# Shaping a nanobody against ribosomal protein uS8

How does a binder cover a surface where valines and a tyrosine lie among charged side chains and exposed backbone? Burying nonpolar groups is favorable, but polar groups stripped of water need new partners. A site on small ribosomal subunit protein uS8 from Syntrophobacter fumaroxidans poses this problem to a 118-residue nanobody.

Target sequence: MAVSDPIADFLNRIKNGQKARFDKVDIPASRMKASLSRILKEEGYIKNFKLIKDDKQGIIRVQIKYGEHREGAITGIKRVSRPGCRVYVGHDEIPRVMNGMGIGIVSTSKGIMTDRQARKEGIGGELLCSIW

Starting nanobody: QVQLQESGGGLVQAGGSLRLSCAASGYPFSRFTYGWYRQAPGKEREFVAAILRSGRAYYADSVKGRFTISRDNAKNTVYLQMNSLKPEDTAVYYCAANDLEDLEQTYWGQGTQVTVSS

Structure prediction before any mutation:
Amino acid sequence: MAVSDPIADFLNRIKNGQKARFDKVDIPASRMKASLSRILKEEGYIKNFKLIKDDKQGIIRVQIKYGEHREGAITGIKRVSRPGCRVYVGHDEIPRVMNGMGIGIVSTSKGIMTDRQARKEGIGGELLCSIW
Amino acid sequence: QVQLQESGGGLVQAGGSLRLSCAASGYPFSRFTYGWYRQAPGKEREFVAAILRSGRAYYADSVKGRFTISRDNAKNTVYLQMNSLKPEDTAVYYCAANDLEDLEQTYWGQGTQVTVSS
């Protein structure tokens, strides 16, 4: 059965795994999801991720990150642009998430990047999600 | 409260063209980015095209090269030029405005029917 919003599904699986206090979650892989995982790791929202080859599209194993108070590293996730209501922004229209304490993830012609990187490069695109 | 009113829909033969219009009122035109969406019976609403204040445009893969979105700031109007129409383009087309001051807020028009016969 096809998933209508694979990015939302990816984000929900991580959020639900964190809520359930899992050490890891396995998610069907894609290039988009691998790029999202890289950004989440670099920004400190997940501990790590691995691409595991199987006989299909592969699996992304995400290791959930918990802080010193056993709270998940992710406070909130918001799917901004979705198939039924896309949100495009120019580089000067990208909102700051939680006054810069969170991130926005933007899909641009140069690839998927954070709101800070998109502003620095002067490039806009589709605002996929916000995380804080 | 932006008010959006679509027009220009109708019945057209495959291979033909139509130009949809979306008149915006109520708030300054420059406050919003604009887009076109469509919904066929029994299907989810899907993205067609969007246009930024700068004039930069984005398109769904299924319409790229056939449809052109544009805006006329003097007339507070957004257009969708649809060329090389296919029966698969048959849908109700909606104009949408995304509020640049609150990106969670989207305003929708009532829609205009486009029917492409084979």
């Amino acid at each position: 059965m096809a998933v209508s919003d694979p990015i939302a599904d990816f984000l929900n699986r991580i959020k639900n795994g964190q809520k359930a206090r899992f050490d890891k979650v396995d998610i069907p892989a894609s290039r988009m999801k691998a790029s999202l995982s890289r950004i989440l790791k670099e920004e400190g929202y997940i501990k790590n991720f691995k691409l595991i080859k199987d006989d299909k599209q592969g699996i992304i194993r995400v290791q959930i990150k918990y802080g010193e108070h056993r709270e998940g590293a992710i406070t909130g996730i918001k799917r901004v642009s979705r198939p039924g209501c896309r949100v495009y922004v120019g580089h000067d229209e990208i909102p700051r998430v939680m006054n810069g304490m969170g991130i926005g993830i933007v899909s641009t012609s140069k690839g998927i990047m954070t709101d800070r990187q998109a502003r620095k490069e002067g490039i806009g695109g589709e605002l996929l999600c916000s995380i804080w | 409260q932006v008010q959006l009113q679509e027009s220009g829909g109708g019945l057209v033969q495959a291979g033909g063209s139509l130009r949809l219009s979306c008149a915006a009122s109520g708030y300054p035109f420059s406050r919003f980015t604009y887009g076109w969406y469509r919904q066929a019976p029994g299907k989810e609403r899907e993205f067609v095209a969007a246009i930024l204040r700068s004039g930069r445009a984005y398109y769904a893969d299924s319409v790229k090269g056939r449809f052109t979105i544009s805006r006329d700031n003097a007339k507070n109007t957004v257009y969708l030029q649809m060329n090389s129409l296919k029966p698969e383009d048959t849908a109700v087309y909606y104009c949408a405005a995304n509020d640049l001051e609150d990106l969670e807020q989207t305003y929708w028009g009532q829609g205009t029917q486009v029917t492409v016969s084979s």

All structures and binding effects here are computed, not measured. Numbering is sequential along each chain and follows no antibody scheme. Each trial mutates the best nanobody so far, called the reference.

## The CDR2 and CDR3 contacts

Would skipping the variant with Tyr58 to Phe, Asn98 to Ala and Thr106 to Ser mean missing a better binder? No, predicted binding falls sharply. In the reference, Tyr58 rests against target Tyr88 and Gly125, Asn98 grazes target Arg86 and Val87, and Thr106 meets target Cys85. Each mutation trims a side chain, but the variant cannot be placed reliably, and the trial does not separate their effects.

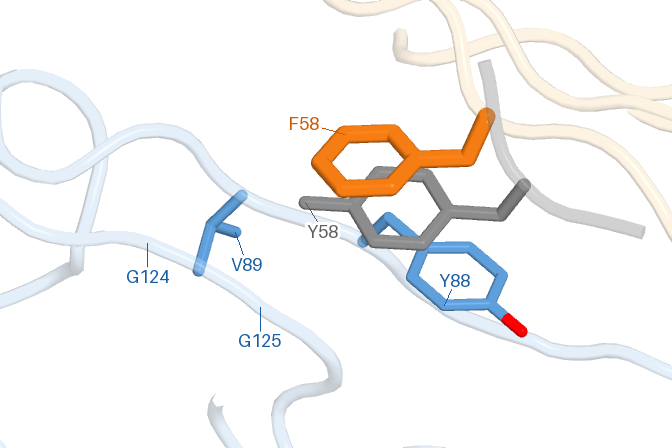
Tyr58 to Phe near target Tyr88 and Gly125, with the old side chain gray, the new one orange and target residues blue. The close-ups each come from a single predicted structure, whose polar contacts are dashed; some don't hold up in repeat predictions, and the text doesn't count them.

Does Thr106 to Ile enhance binding? No, it reduces predicted binding. Threonine in CDR3 lies against target Cys85, whereas the isoleucine variant has no dependable placement. A larger, wholly nonpolar side chain may fit poorly beside this target loop.

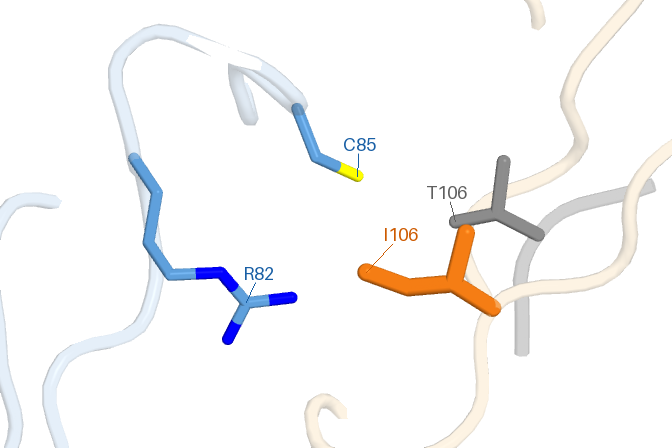
Thr106 to Ile beside target Arg82 and Cys85.

Is the Leu100 to His variant worse than the reference? Yes, it is predicted to be worse. This CDR3 leucine leans on target Glu93, and where histidine would sit is uncertain. Leucine may cover the glutamate's hydrocarbon stem better than a polar ring can.

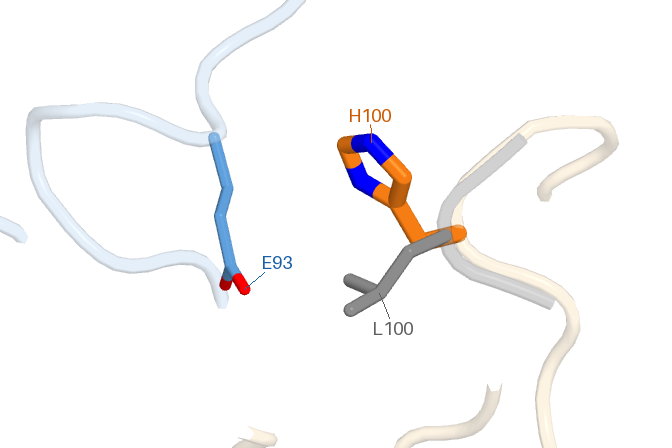
Leu100 to His beside target Glu93.

Would Arg53 to Met, Asn98 to Ser and Glu104 to Lys compromise the nanobody's hold? Yes, the modelled hold weakens greatly, leaving no credible complex. Arg53 and Asn98 only brush the target in the reference, but Glu104 forms a salt bridge with target Lys78. Repulsion between lysines is a plausible contributor, though it is not tested alone.

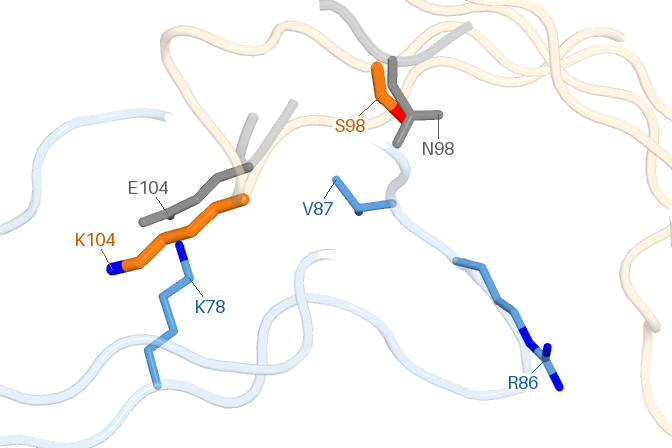
Glu104 to Lys and Asn98 to Ser near target Lys78, Arg86 and Val87.

## Around the target's Tyr88 strand

Taken together, are Thr33 to Asn, Asn98 to His and Glu104 to Gln enhancing, neutral or detrimental? Enhancing, by prediction, and this variant becomes the reference. Where Thr33 in CDR1 hardly reaches the target, Asn33 hydrogen-bonds to target Glu93 and the backbone of target Tyr88. His98 turns a glancing contact into a hydrogen bond to the backbone of target Arg86. Gln104 gives up the salt bridge but stays against target Lys78, and binder Leu103 gains contact with target Val89. Better pairing of polar groups may explain the gain, which belongs to the set as a whole.

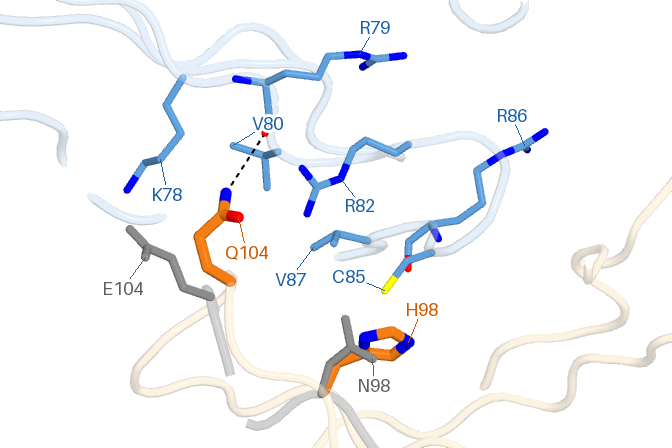
Glu104 to Gln and Asn98 to His near target Lys78, Arg86 and Val87.

Should Tyr58 to Lys be considered a downgrade? Yes, a large one in predicted binding. The CDR2 ring that covers target Tyr88 and Gly125 is gone, and no convincing arrangement emerges. A flexible, charged chain probably substitutes poorly for a flat aromatic surface.

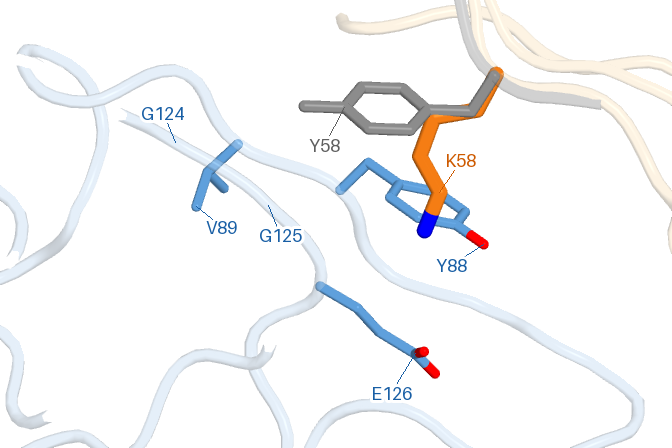
Tyr58 to Lys, overlaid on the earlier pose near target Tyr88 and Gly125.

Would passing over the variant with Asn33 to Phe, Leu52 to Tyr and Tyr58 to Phe cost us a better binder? No, computed binding drops steeply. Phenylalanine cannot supply Asn33's side-chain hydrogen bonds, and Leu52, which lies against target Tyr88 and Val89, grows bulkier while Tyr58 loses its hydroxyl. Lost bonds and crowding are both possible, with no trustworthy structure to distinguish them.

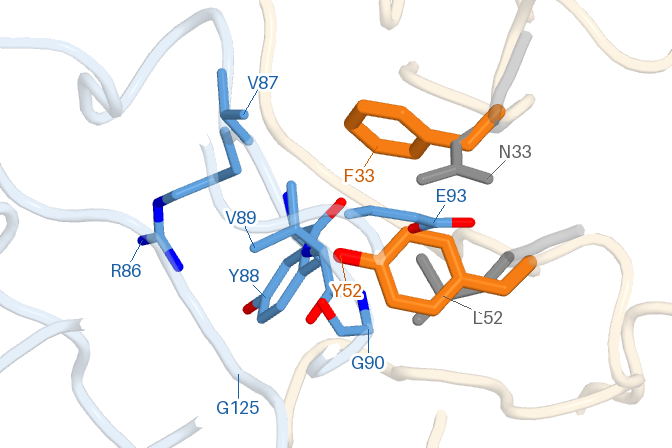
Leu52 to Tyr and Asn33 to Phe, overlaid on the earlier pose near target Tyr88, Val89 and Glu93.

Do Ala50 to Ile, His98 to Asp and Gln104 to Leu enhance binding? No, they greatly reduce predicted binding, and the new contacts are unresolved. In the reference, Ala50 abuts target Tyr88, His98 bonds to the target backbone and Gln104 touches target Lys78. Isoleucine may crowd the ring, aspartate may bury a charge, and leucine offers lysine no polar partner.

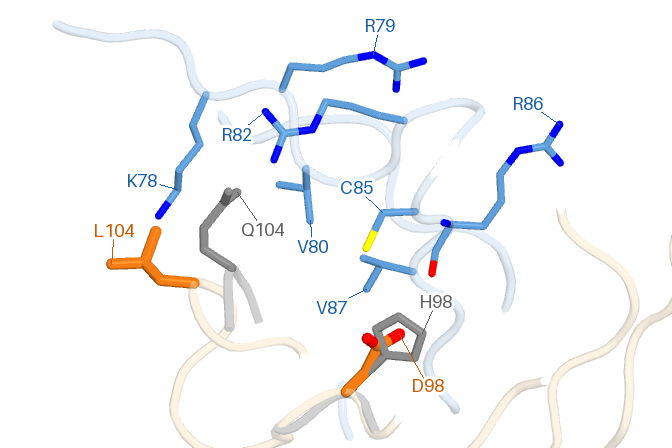
Gln104 to Leu and His98 to Asp, overlaid on the earlier pose near target Lys78 and Arg86.

Is the variant with Asn33 to Met, His98 to Trp and Leu103 to Phe worse than the reference? Yes, it is expected to bind far worse. It replaces hydrogen-bonding residues at 33 and 98 and enlarges the leucine nestled against target Val87, Val89 and Pro95. No clear binding mode survives, perhaps because the combined bulk does not fit.

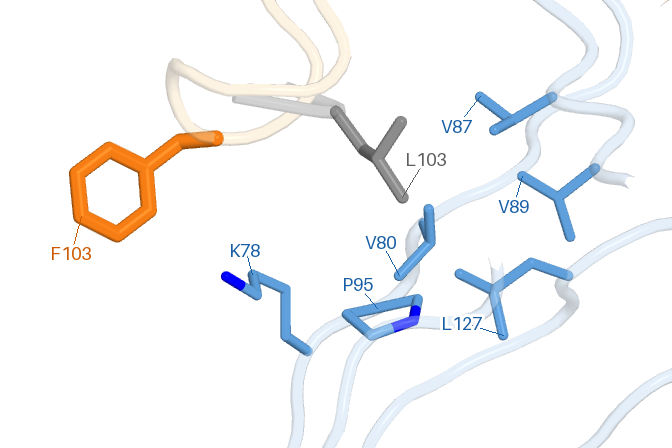
Leu103 to Phe, overlaid on the earlier pose near target Val87, Val89 and Pro95.

Would Tyr58 to Phe alone compromise the hold? Yes, the predicted hold is much weaker, and the nanobody's position becomes uncertain. Only a hydroxyl is removed, so this mutation may also have hurt the earlier combinations containing it. Tyr58 touches target Tyr88 and Gly125 without an evident hydrogen bond, so its contacts do not explain the loss.

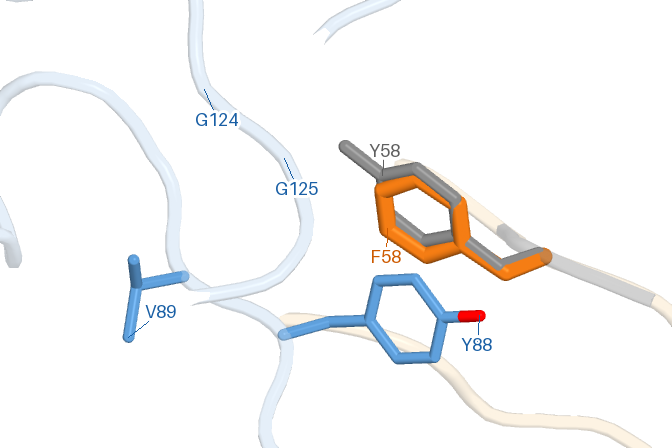
Tyr58 to Phe, overlaid on the earlier pose near target Tyr88 and Gly125.

## The target's Cys85 loop and the interface rim

Is Thr106 to Pro enhancing, neutral or detrimental? Enhancing for computed affinity, and the mutation is carried forward. Yet proline touches target Cys85 more lightly than threonine, binder Ala50 loses contact with target Tyr88, and binder His98 loses its bond to target Arg86. The contacts do not account for the gain. Proline restricts the backbone and may hold CDR3 in a useful shape.

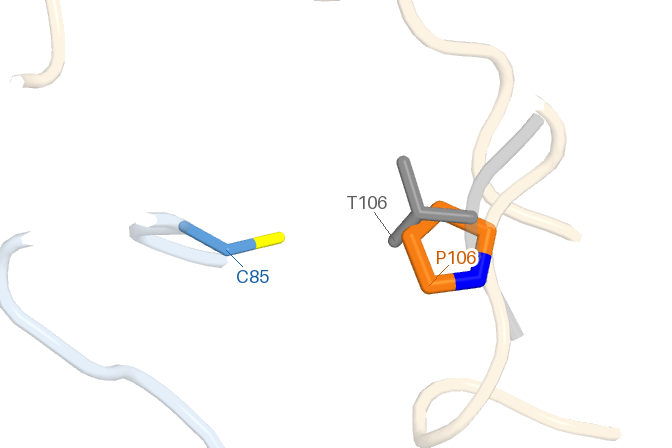
Thr106 to Pro beside target Cys85.

Is the variant with Gly55 to Ser, Arg56 to Lys and Gln105 to Asn a downgrade? No, it is a predicted upgrade and becomes the reference. None of these CDR2 and CDR3 positions touches the target consistently, before or after. In the nanobody framework, Tyr37 regains contact with target Gly84 while Trp108 leaves target Cys85. The benefit is presumably indirect, perhaps through loop shape.

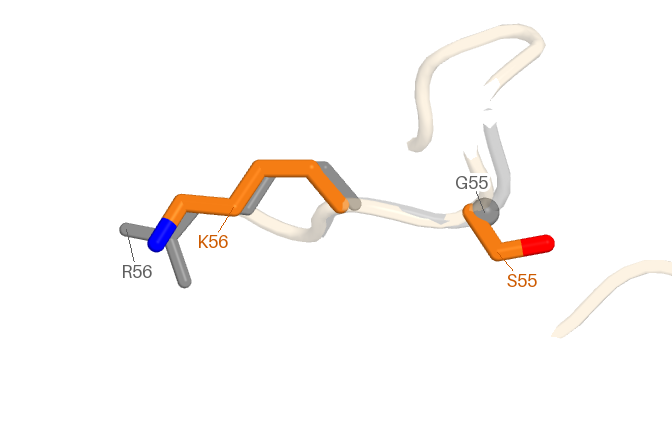
Gly55 to Ser and Arg56 to Lys, with no target residue close enough to draw.

Would omitting the variant with Asn33 to Gly, Arg53 to Gly and Pro106 to Thr mean missing a better binder? No, modelled binding declines greatly, with no reliable placement. In the current reference, Arg53 forms a salt bridge with target Glu93, Asn33 keeps its hydrogen bonds and Pro106 sits against target Cys85. The glycines remove those polar side chains, and all three mutations could loosen the loops.

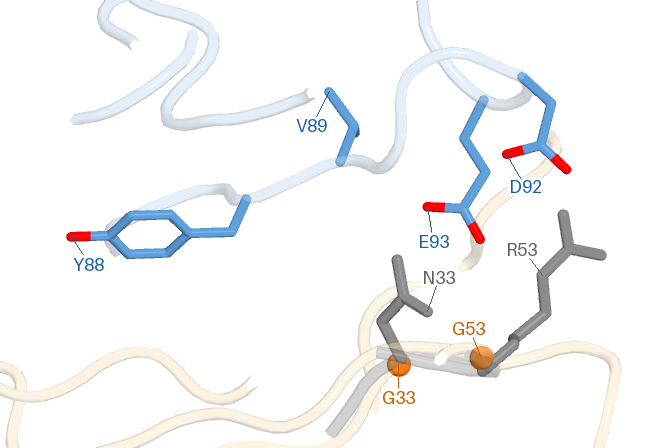
Arg53 to Gly and Asn33 to Gly, overlaid on the earlier pose near target Tyr88 and Glu93.

## The target's Val87 patch and its neighbors

Do Arg53 to Gln, Tyr58 to Phe and Leu103 to Ile enhance binding? No, they reduce predicted binding. Gln53 loses the salt bridge and only skims target Glu93. Ile103 keeps target Val87 but loses target Val89 and Pro95, suggesting that leucine's shape matters. Phe58 still meets target Tyr88 and adds target Gly125, so removing the hydroxyl does not always dislodge the ring.

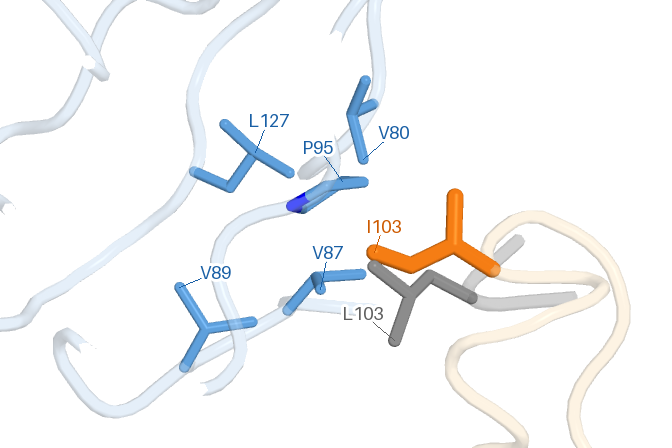
Leu103 to Ile near target Val87, Val89 and Pro95.

Is the Pro106 to Val variant worse than the reference? Yes, far worse by prediction. Proline rests on target Cys85, while the valine variant finds no settled position. Valine is similarly small and nonpolar, which supports the inference that proline contributes through backbone geometry.

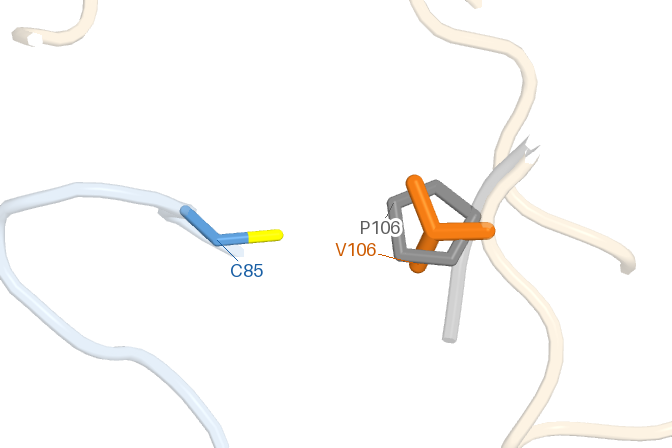
Pro106 to Val, overlaid on the earlier pose beside target Cys85.

Would His98 to Trp compromise the hold? Yes, the computed hold weakens. Histidine now only grazes target Cys85 and Arg86, whereas tryptophan presses against that cysteine. Closer contact need not help, and the larger ring may strain CDR3.

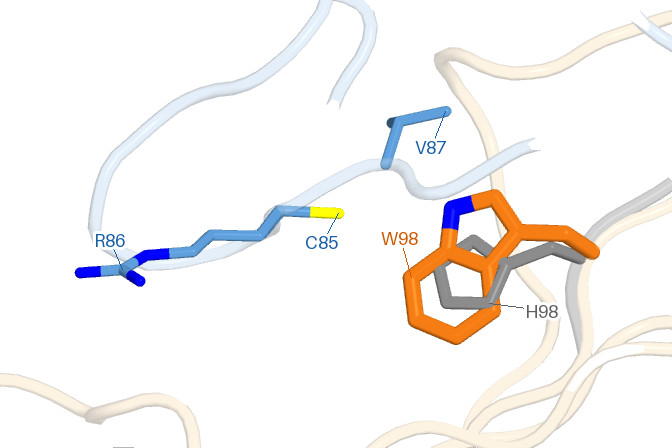
His98 to Trp near target Cys85, Arg86 and Val87.

How should Leu100 to Phe, Leu103 to Lys and Pro106 to Glu together be classified? As strongly detrimental to predicted affinity. They replace the residues lying against target Glu93, the Val87 patch and Cys85, respectively, and leave the complex ill defined. Charge on a nonpolar patch and loss of proline's rigidity are plausible causes.

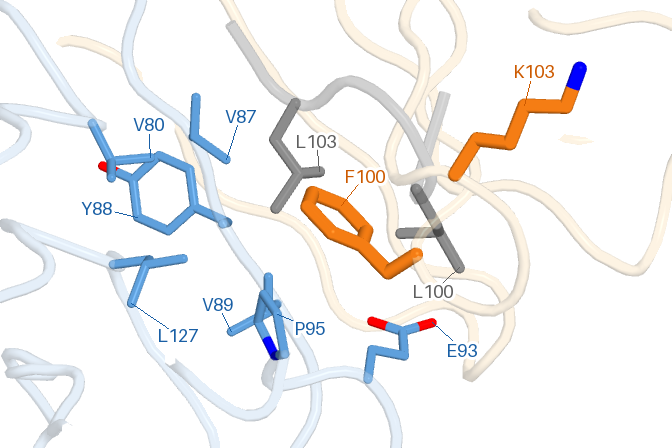
Leu100 to Phe and Leu103 to Lys near target Val87, Val89, Glu93 and Pro95.

## The whole interface

The best design carries Thr33 to Asn, Gly55 to Ser, Arg56 to Lys, Asn98 to His, Glu104 to Gln, Gln105 to Asn and Thr106 to Pro. It is predicted to bind far better than the start, with moderate confidence in its interface.

Final nanobody: QVQLQESGGGLVQAGGSLRLSCAASGYPFSRFNYGWYRQAPGKEREFVAAILRSSKAYYADSVKGRFTISRDNAKNTVYLQMNSLKPEDTAVYYCAAHDLEDLQNPYWGQGTQVTVSS

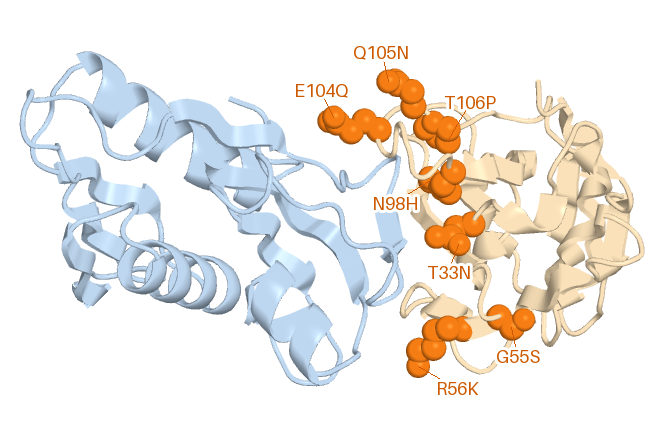
The final complex, with the target pale blue, the binder pale orange and side chains that differ from the start as orange spheres.

The predictions favor a binder that surrounds target Tyr88 with Phe47, Leu52 and Tyr58, hydroxyl included. They favor Leu103 on target Val87, Val89 and Pro95, and Leu100 against target Glu93. Polar partners complete the fit: Asn33 and Arg53 engage that glutamate, while Asn33, Tyr37, Arg45 and Gln104 bond to the target backbone at Tyr88, Arg86, Gly84 and Arg79, respectively. The framework positions among these remain untested by mutation.

In the binder, the predictions prefer proline at 106 and disfavor valine or isoleucine there, along with lysine or phenylalanine at 58, tryptophan at 98 and histidine at 100. Less directly, combined mutations argue against losing the polar side chains at 33 and 53 or changing the shape or charge of Leu103.